The starting design is a 73-residue minibinder that lays two helices, and the loop between them, against a LytTR family transcriptional regulator from Lactiplantibacillus.

The target sequence, possibly one domain of the protein: MKIEYDWRAGMDRETLYVTAHPSNRQWVTKLLHQEQLTVQSALNGHTYRLDYHEIVTITALTQQSCVRTLSGQTYYVAGRLKALQYLAAAGLMRINNTTILNLALITNFGTEKYARLVVETTTGQQLIVSRHYAKQIREALLCTKR

The starting binder: DEEEKKLKELIERKVKENIKVYRKLIKNPESPENKRKFKIAYRKRLLIMKFQANGGSLEEMREVLRKLKALKQ

Predicted complex (target, then binder):
């Protein structure tokens, strides 16, 4: 990846513009976010940055998403799960219509009815991966010999 | 062929070791020392998962194991 800088004094000081080929979206987003998600506290409304490794799940609400952490804290992030799909490169992958799961927390998994997958996490939870997402989740968890 | 099997078994052992580390650290997730160790364990698991999703050539297996060793420090 080649990076070139173009500093222009007339630009808005509070805005960083990034222009790149769409194929670079995920790695540029990862670079700029430094493995952190910007969230808002449910307690005081303040903006915080959560490290990706702290996140257990991100669950869909009506117009935003709810983030739960290893410590049991709850935060909110703007947008629906589709807007968060770039997190897949960081192991935060969608497992059904309502949930993104941190796959690094999975300790085992098994087959379920109707081509679904059940996963067990380090936190002791069992979660259902719907059939739509099951293939990509299984591929991330198995050493694949193609 | 036999080397491929050995390397695959070693990578699987690294996953099991990683899970054990997570189980220990999750008991005290707020500790600053454990947060640092979580970050390392997470990066190791992410490396393995990216390898599993993208393929498993012999050279890629050697590369993953080398990168995992580097992250220990």

The binder's second helix supplies most of the interface, with Tyr42 and Arg45 hydrogen bonding to the target's backbone and Arg43 forming a salt bridge with target Glu35. The first helix adds packing through Ile19, Tyr22 and Ile26, and Glu30 in the loop reaches target Ser71.

All structures here are computed, and each effect comes from comparing modelled interfaces, not from measurement. Each design makes one swap in the binder and is compared with the baseline, the best design so far.

What does F38L do? Binder Phe38, on the second helix, rests against target Leu70.

Prediction: The swap is expected to enhance affinity greatly, and it enters the baseline. Leu38 only grazes target His53 and Leu70, and binder Ile26 loses its contact with Leu70, so added packing does not explain the gain. A smaller nonpolar side chain may simply be easier to accommodate.

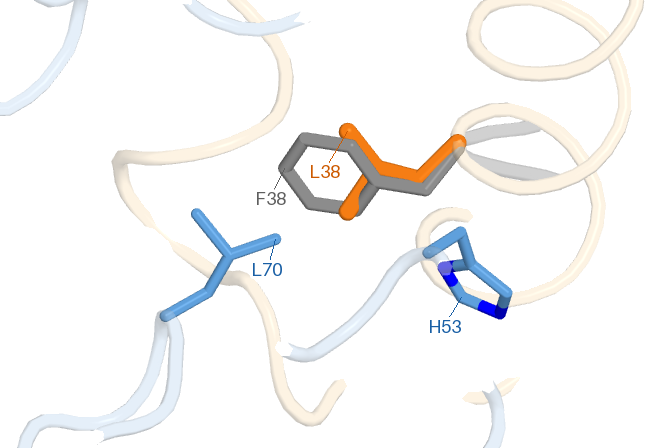
F38L, with the old side chain in gray, the new one in orange, and target His53 and Leu70 in blue. Only one of the repeated predictions is pictured each time, with dashes for its possible hydrogen bonds; some don't hold up in repeat predictions, and the text doesn't count them.

How does L46Y fare? Binder Leu46, further along that helix, sits against target Ala90.

Prediction: Tyrosine is predicted to destabilize the complex severely, so Leu46 stays. Tyr46 touches target Ala89, Ala90 and Gly91 and hydrogen bonds to the Ala89 backbone, while binder Lys50 loses its own bond to that backbone. The ring may be too bulky for such a close approach.

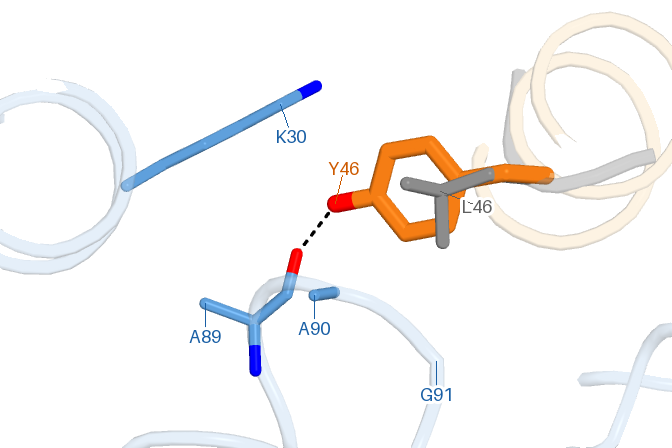
L46Y beside target Ala89, Ala90 and Gly91.

What about Q52L? Binder Gln52, also on the second helix, contacts target Leu142 and Cys143.

Prediction: This swap is predicted to stabilize the complex, and it joins F38L in the baseline. Leu52 packs against target Ala140 and Cys143, and binder Ala53 now meets Ala140 too. Leucine probably suits these small, largely nonpolar partners better than a polar amide does.

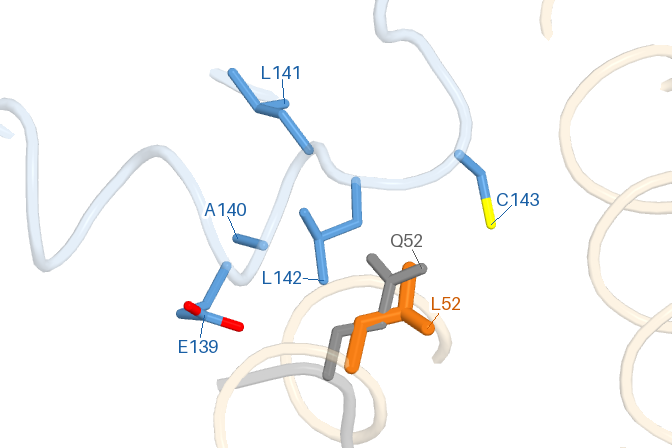
Q52L with the target stretch from Glu139 to Cys143.

What happens with L52F? It puts an aromatic ring in place of the leucine touching target Ala140 and Cys143.

Prediction: The ring is expected to reduce affinity, and Leu52 is kept. Phe52 holds on to Cys143 but gives up Ala140, which suggests that shape matters here as well as hydrophobicity.

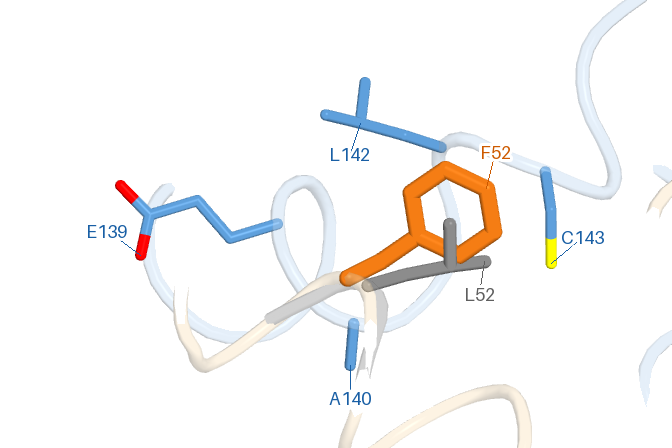
L52F near target Ala140, Leu142 and Cys143.

What follows from E12D? In the baseline, Glu12 on the binder's first helix lies against target Cys143.

Prediction: The shorter acid is predicted to destabilize the complex greatly and is dropped. Asp12 switches to target Thr144, touching it and forming a hydrogen bond. Farther off, binder Pro29 loses target Ser71, and Leu38 loses the packing it now has with target Leu70. Those distant losses may reflect a shift in how the whole binder sits.

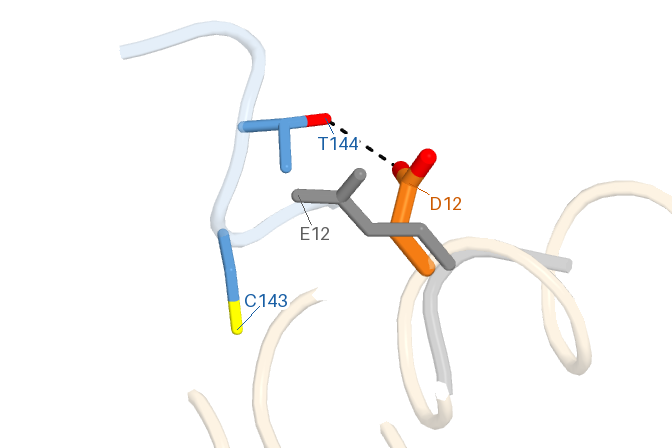
E12D alongside target Cys143 and Thr144.

How does the complex respond to Y42H? Binder Tyr42 packs against target His53 and Ala104 and hydrogen bonds to the backbone of Ala90.

Prediction: Histidine is expected to reduce affinity sharply, so tyrosine remains. His42 keeps both the His53 contact and the backbone bond but no longer touches Ala104. The larger ring seems necessary to span these partners.

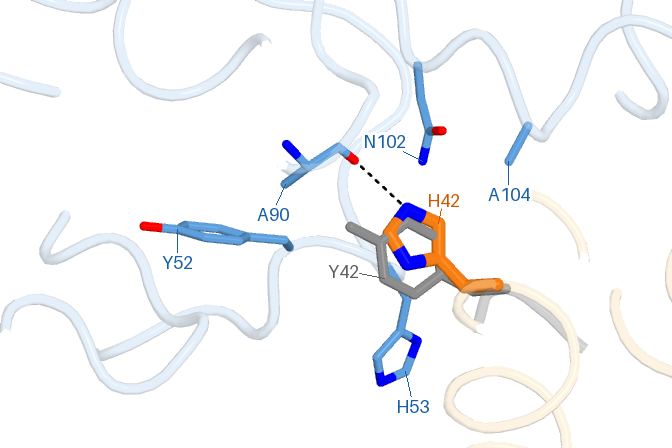
Y42H among target His53, Ala90 and Ala104.

What does L38F do now that Leu52 is present? It restores the original phenylalanine where binder Leu38 meets target Leu70.

Prediction: The reversal is predicted to destabilize the complex strongly, and Leu38 stays. The binder cannot be placed reliably, so there are no new contacts to interpret. The result does agree with the earlier preference for leucine.

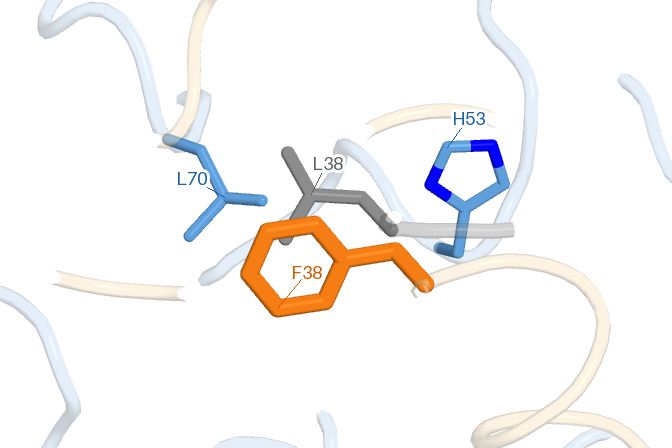
L38F next to target His53 and Leu70.

What is the effect of I19F? Ile19, on the binder's first helix, leans on Thr107 in a target strand.

Prediction: A large reduction in affinity is expected, and the baseline stands. No dependable binding arrangement emerges. Phenylalanine could be too large for the space against the strand, though that is only a guess.

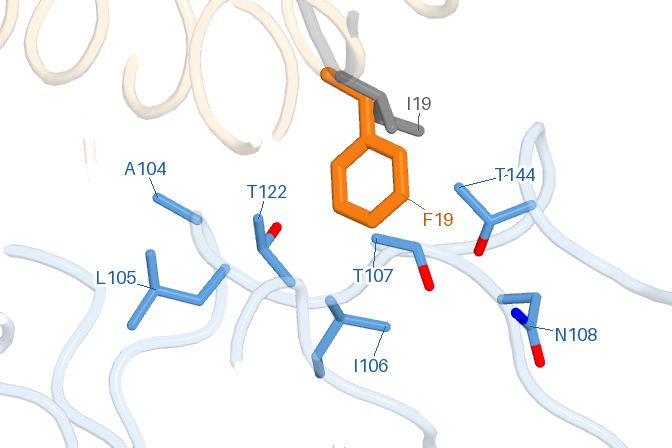
I19F overlaid on the baseline's pose, near target Ile106, Thr107 and Asn108.

How does L38Q compare? It exchanges the binder leucine beside target Leu70 for a polar side chain of similar size.

Prediction: Glutamine is predicted to destabilize the complex substantially and is not kept. It only brushes target His53 and Leu70. Binder Leu52 gains a contact with target Leu142, but Lys50 loses its bond to target Ala89. An amide is probably a poor partner for the nonpolar Leu70.

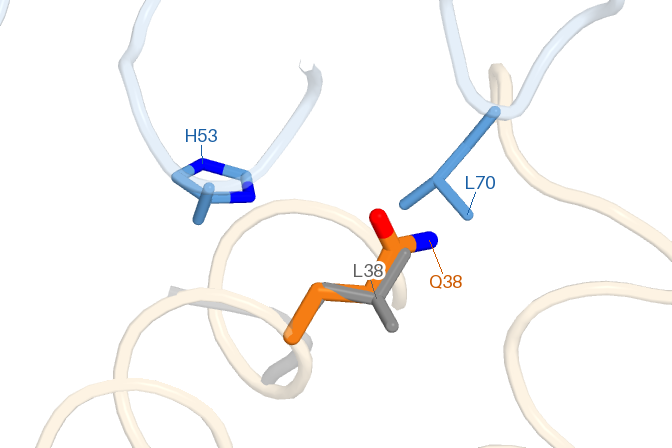
L38Q with target His53 and Leu70.

What comes of K50L? Binder Lys50, on the second helix, hydrogen bonds to the backbone of target Ala89.

Prediction: This design is expected to reduce affinity by a wide margin, leaving Lys50 in place. Leu50 hardly reaches Ala89, and binder Met49 loses contact with target Ala140. A leucine side chain cannot donate a hydrogen bond, which likely accounts for part of the loss.

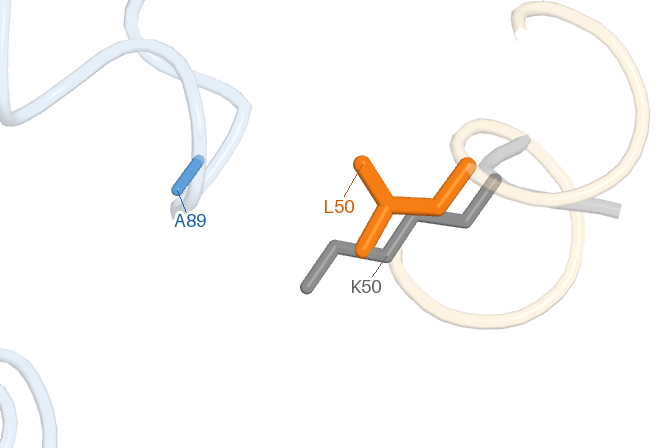
K50L beside target Ala89.

What about I19Q? This puts a polar group where binder Ile19 touches target Thr107.

Prediction: The swap is predicted to destabilize the complex heavily and is set aside. As with phenylalanine, the binder's position is too uncertain to read contacts from. Together, the two designs suggest that this site prefers a compact, branched, nonpolar residue.

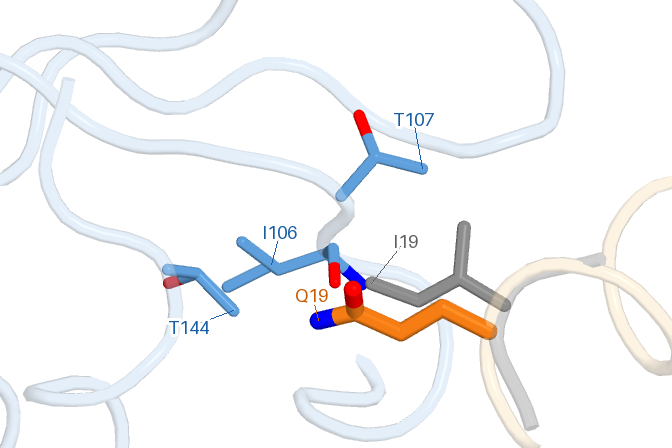
I19Q superimposed on the baseline's pose, with target Ile106, Thr107 and Thr144.

How does Y42V play out? Valine replaces the binder tyrosine that links target His53, Ala104 and the Ala90 backbone.

Prediction: Valine is expected to reduce affinity greatly, so Tyr42 is retained. The modelled complex has no trustworthy arrangement. Presumably valine lacks both the reach and the hydrogen-bonding group that this position calls for.

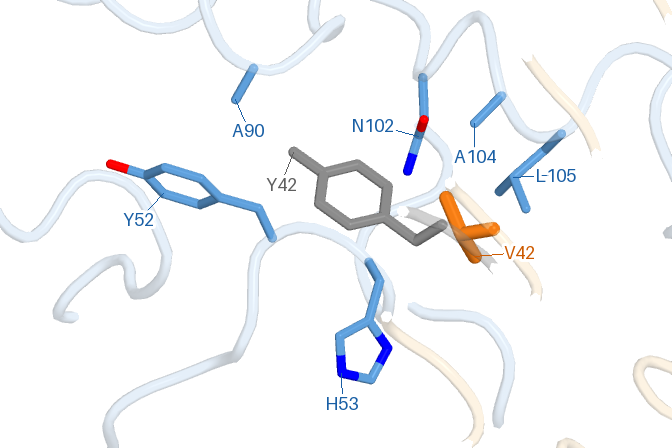
Y42V with target residues including His53, Ala90 and Ala104.

What does K44L change? Lys44 is on the binder's second helix and has no consistent contact with the target.

Prediction: Leucine here is predicted to destabilize the complex severely, and lysine stays. Leu44 has no steady partner either, yet binder Met49 and Leu52 both lose target Ala140. Direct contacts do not explain this, and an indirect effect on the helix is one possibility.

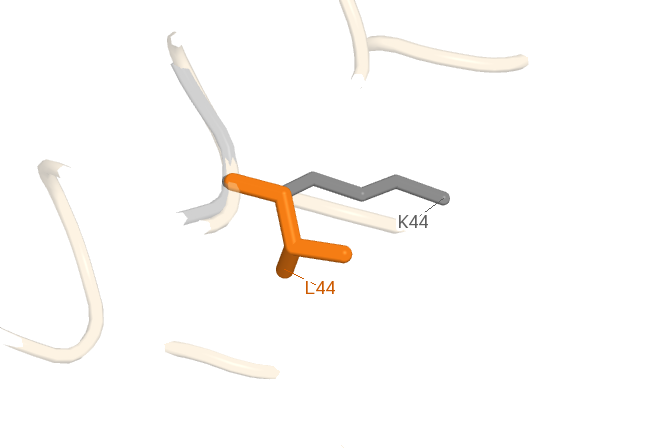
K44L, with no target residue close enough to be drawn.

What happens in the loop with P29Y? Binder Pro29 sits against target Leu70 and Ser71.

Prediction: The design is expected to reduce affinity steeply and is not carried forward. Tyr29 keeps both partners and adds packing and a hydrogen bond with target Glu54, while binder Ile26 regains Leu70. However, neighboring Glu30 loses its hydrogen bond and packing with Ser71. Proline's rigidity may hold the loop in the shape that Glu30 needs.

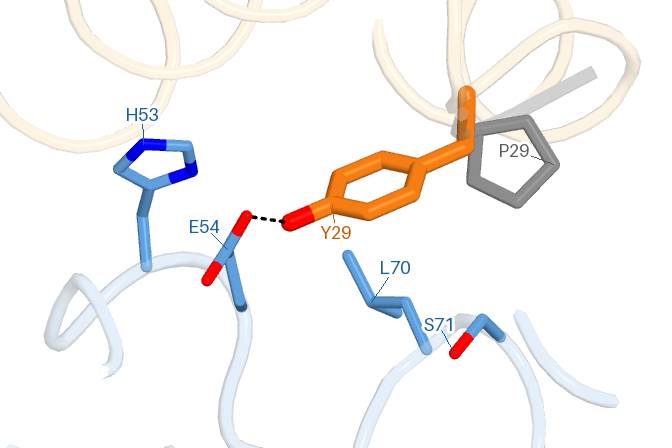
P29Y near target Glu54, Leu70 and Ser71.

How does L46G fare? It removes the binder side chain that rests on target Ala90.

Prediction: Glycine is predicted to destabilize the complex greatly, so the baseline is unchanged. No reliable placement is found for the binder. Glycine offers no side chain for packing and tends to loosen helices, and either could contribute.

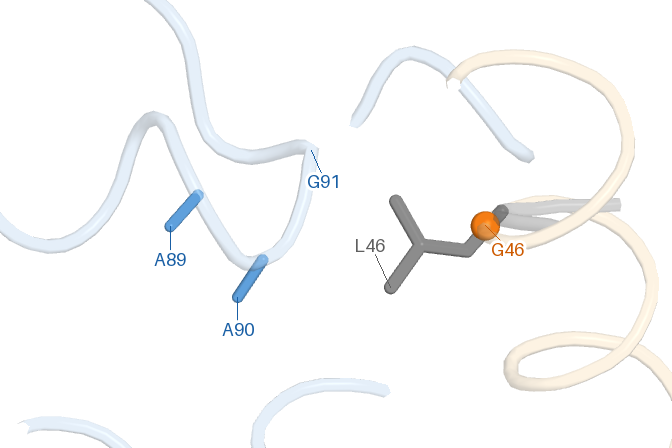
L46G laid over the baseline's pose, beside target Ala89, Ala90 and Gly91.

What does L46F do at the same site? Binder Leu46, the partner of target Ala90, becomes a ring without tyrosine's hydroxyl.

Prediction: Phenylalanine is expected to reduce affinity strongly, and Leu46 again remains. The ring covers target Ala89, Ala90 and Gly91, but binder Lys50 loses its bond to Ala89, Leu52 loses target Cys143, and Ala53 loses target Ala140. Both aromatic swaps cost the Lys50 bond, pointing to bulk as the likely problem.

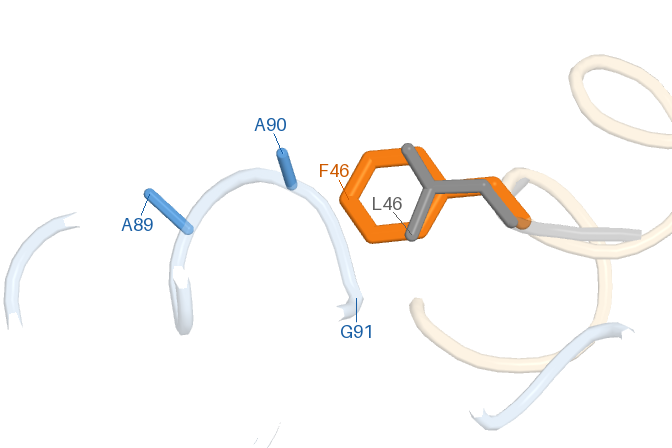
L46F against target Ala89, Ala90 and Gly91.

What results from K35I? In the baseline, Lys35 on the binder's second helix forms a salt bridge with target Glu54.

Prediction: A large destabilization of the complex is predicted, so Lys35 is kept. Ile35 loses the salt bridge and only skims target His53. Elsewhere, binder Lys39 gains a salt bridge with target Asp51, while Ile26 and Tyr42 pick up target Leu70 and Tyr52, respectively. Binder Pro29, Leu38 and Met49 lose their respective contacts with target Ser71, Leu70 and Ala140. The original charge pair may help keep the binder aligned.

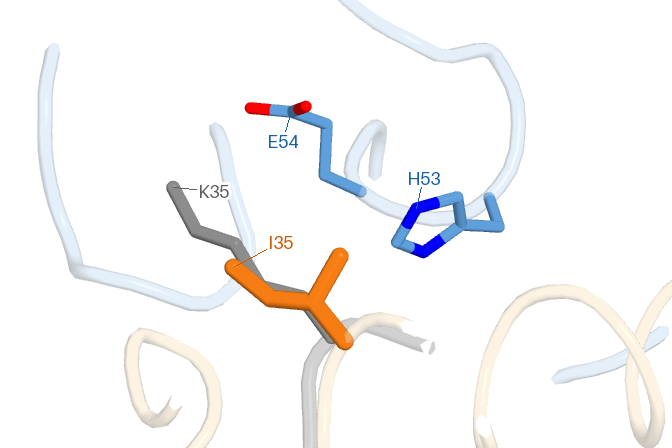
K35I beside target His53 and Glu54.

What is the effect of L38H? A polar ring replaces the binder leucine that touches target Leu70.

Prediction: Histidine is expected to reduce affinity greatly, and leucine stays. His38 packs against target His53 and Leu70 and hydrogen bonds to both the side chain and backbone of His53, while binder Tyr22 gains target Ala104. These richer contacts do not explain the result, although burying a polar ring may cost more than its bonds return.

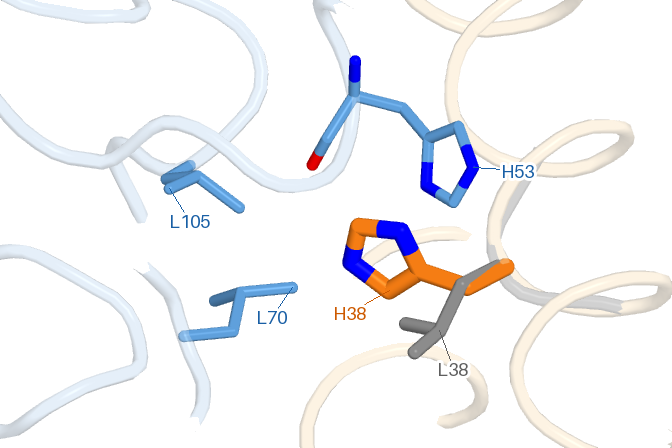
L38H with target His53, Leu70 and Leu105.

The best design overall carries F38L/Q52L. Its interface is modelled with confidence, and the two swaps together are expected to enhance affinity greatly over the start.

Its sequence: DEEEKKLKELIERKVKENIKVYRKLIKNPESPENKRKLKIAYRKRLLIMKFLANGGSLEEMREVLRKLKALKQ

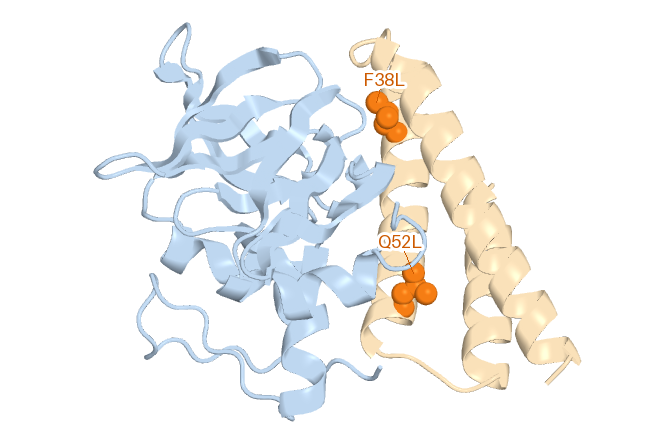
The whole final complex, with the target in pale blue, the binder in pale orange, and the F38L/Q52L side chains as orange spheres.

For this target, the predictions favor medium-sized aliphatic side chains at the binder's packing sites: Leu38 by target Leu70, Leu46 on Ala90, Leu52 against Ala140 and Cys143, and Ile19 on Thr107. Binder position 42 favors tyrosine, which can span target His53 and Ala104 while bonding to the Ala90 backbone. Around these, the predictions favor keeping binder Lys35 for its salt bridge to target Glu54, Lys50 for its bond to the Ala89 backbone, and Pro29 in the loop, along with Glu12 and Lys44, whose roles are less clear. Binder Glu30, Arg43 and Arg45 also make polar contacts, though no swap tests them.

The predictions argue against aromatic rings at binder positions 19, 29, 38, 46 and 52, polar replacements at 19 and 38, smaller residues at 12, 42 and 46, and nonpolar replacements for those lysines. Extra contacts alone are a poor guide: the favored side chains appear to be those that fit their own site while leaving the rest of the interface well seated.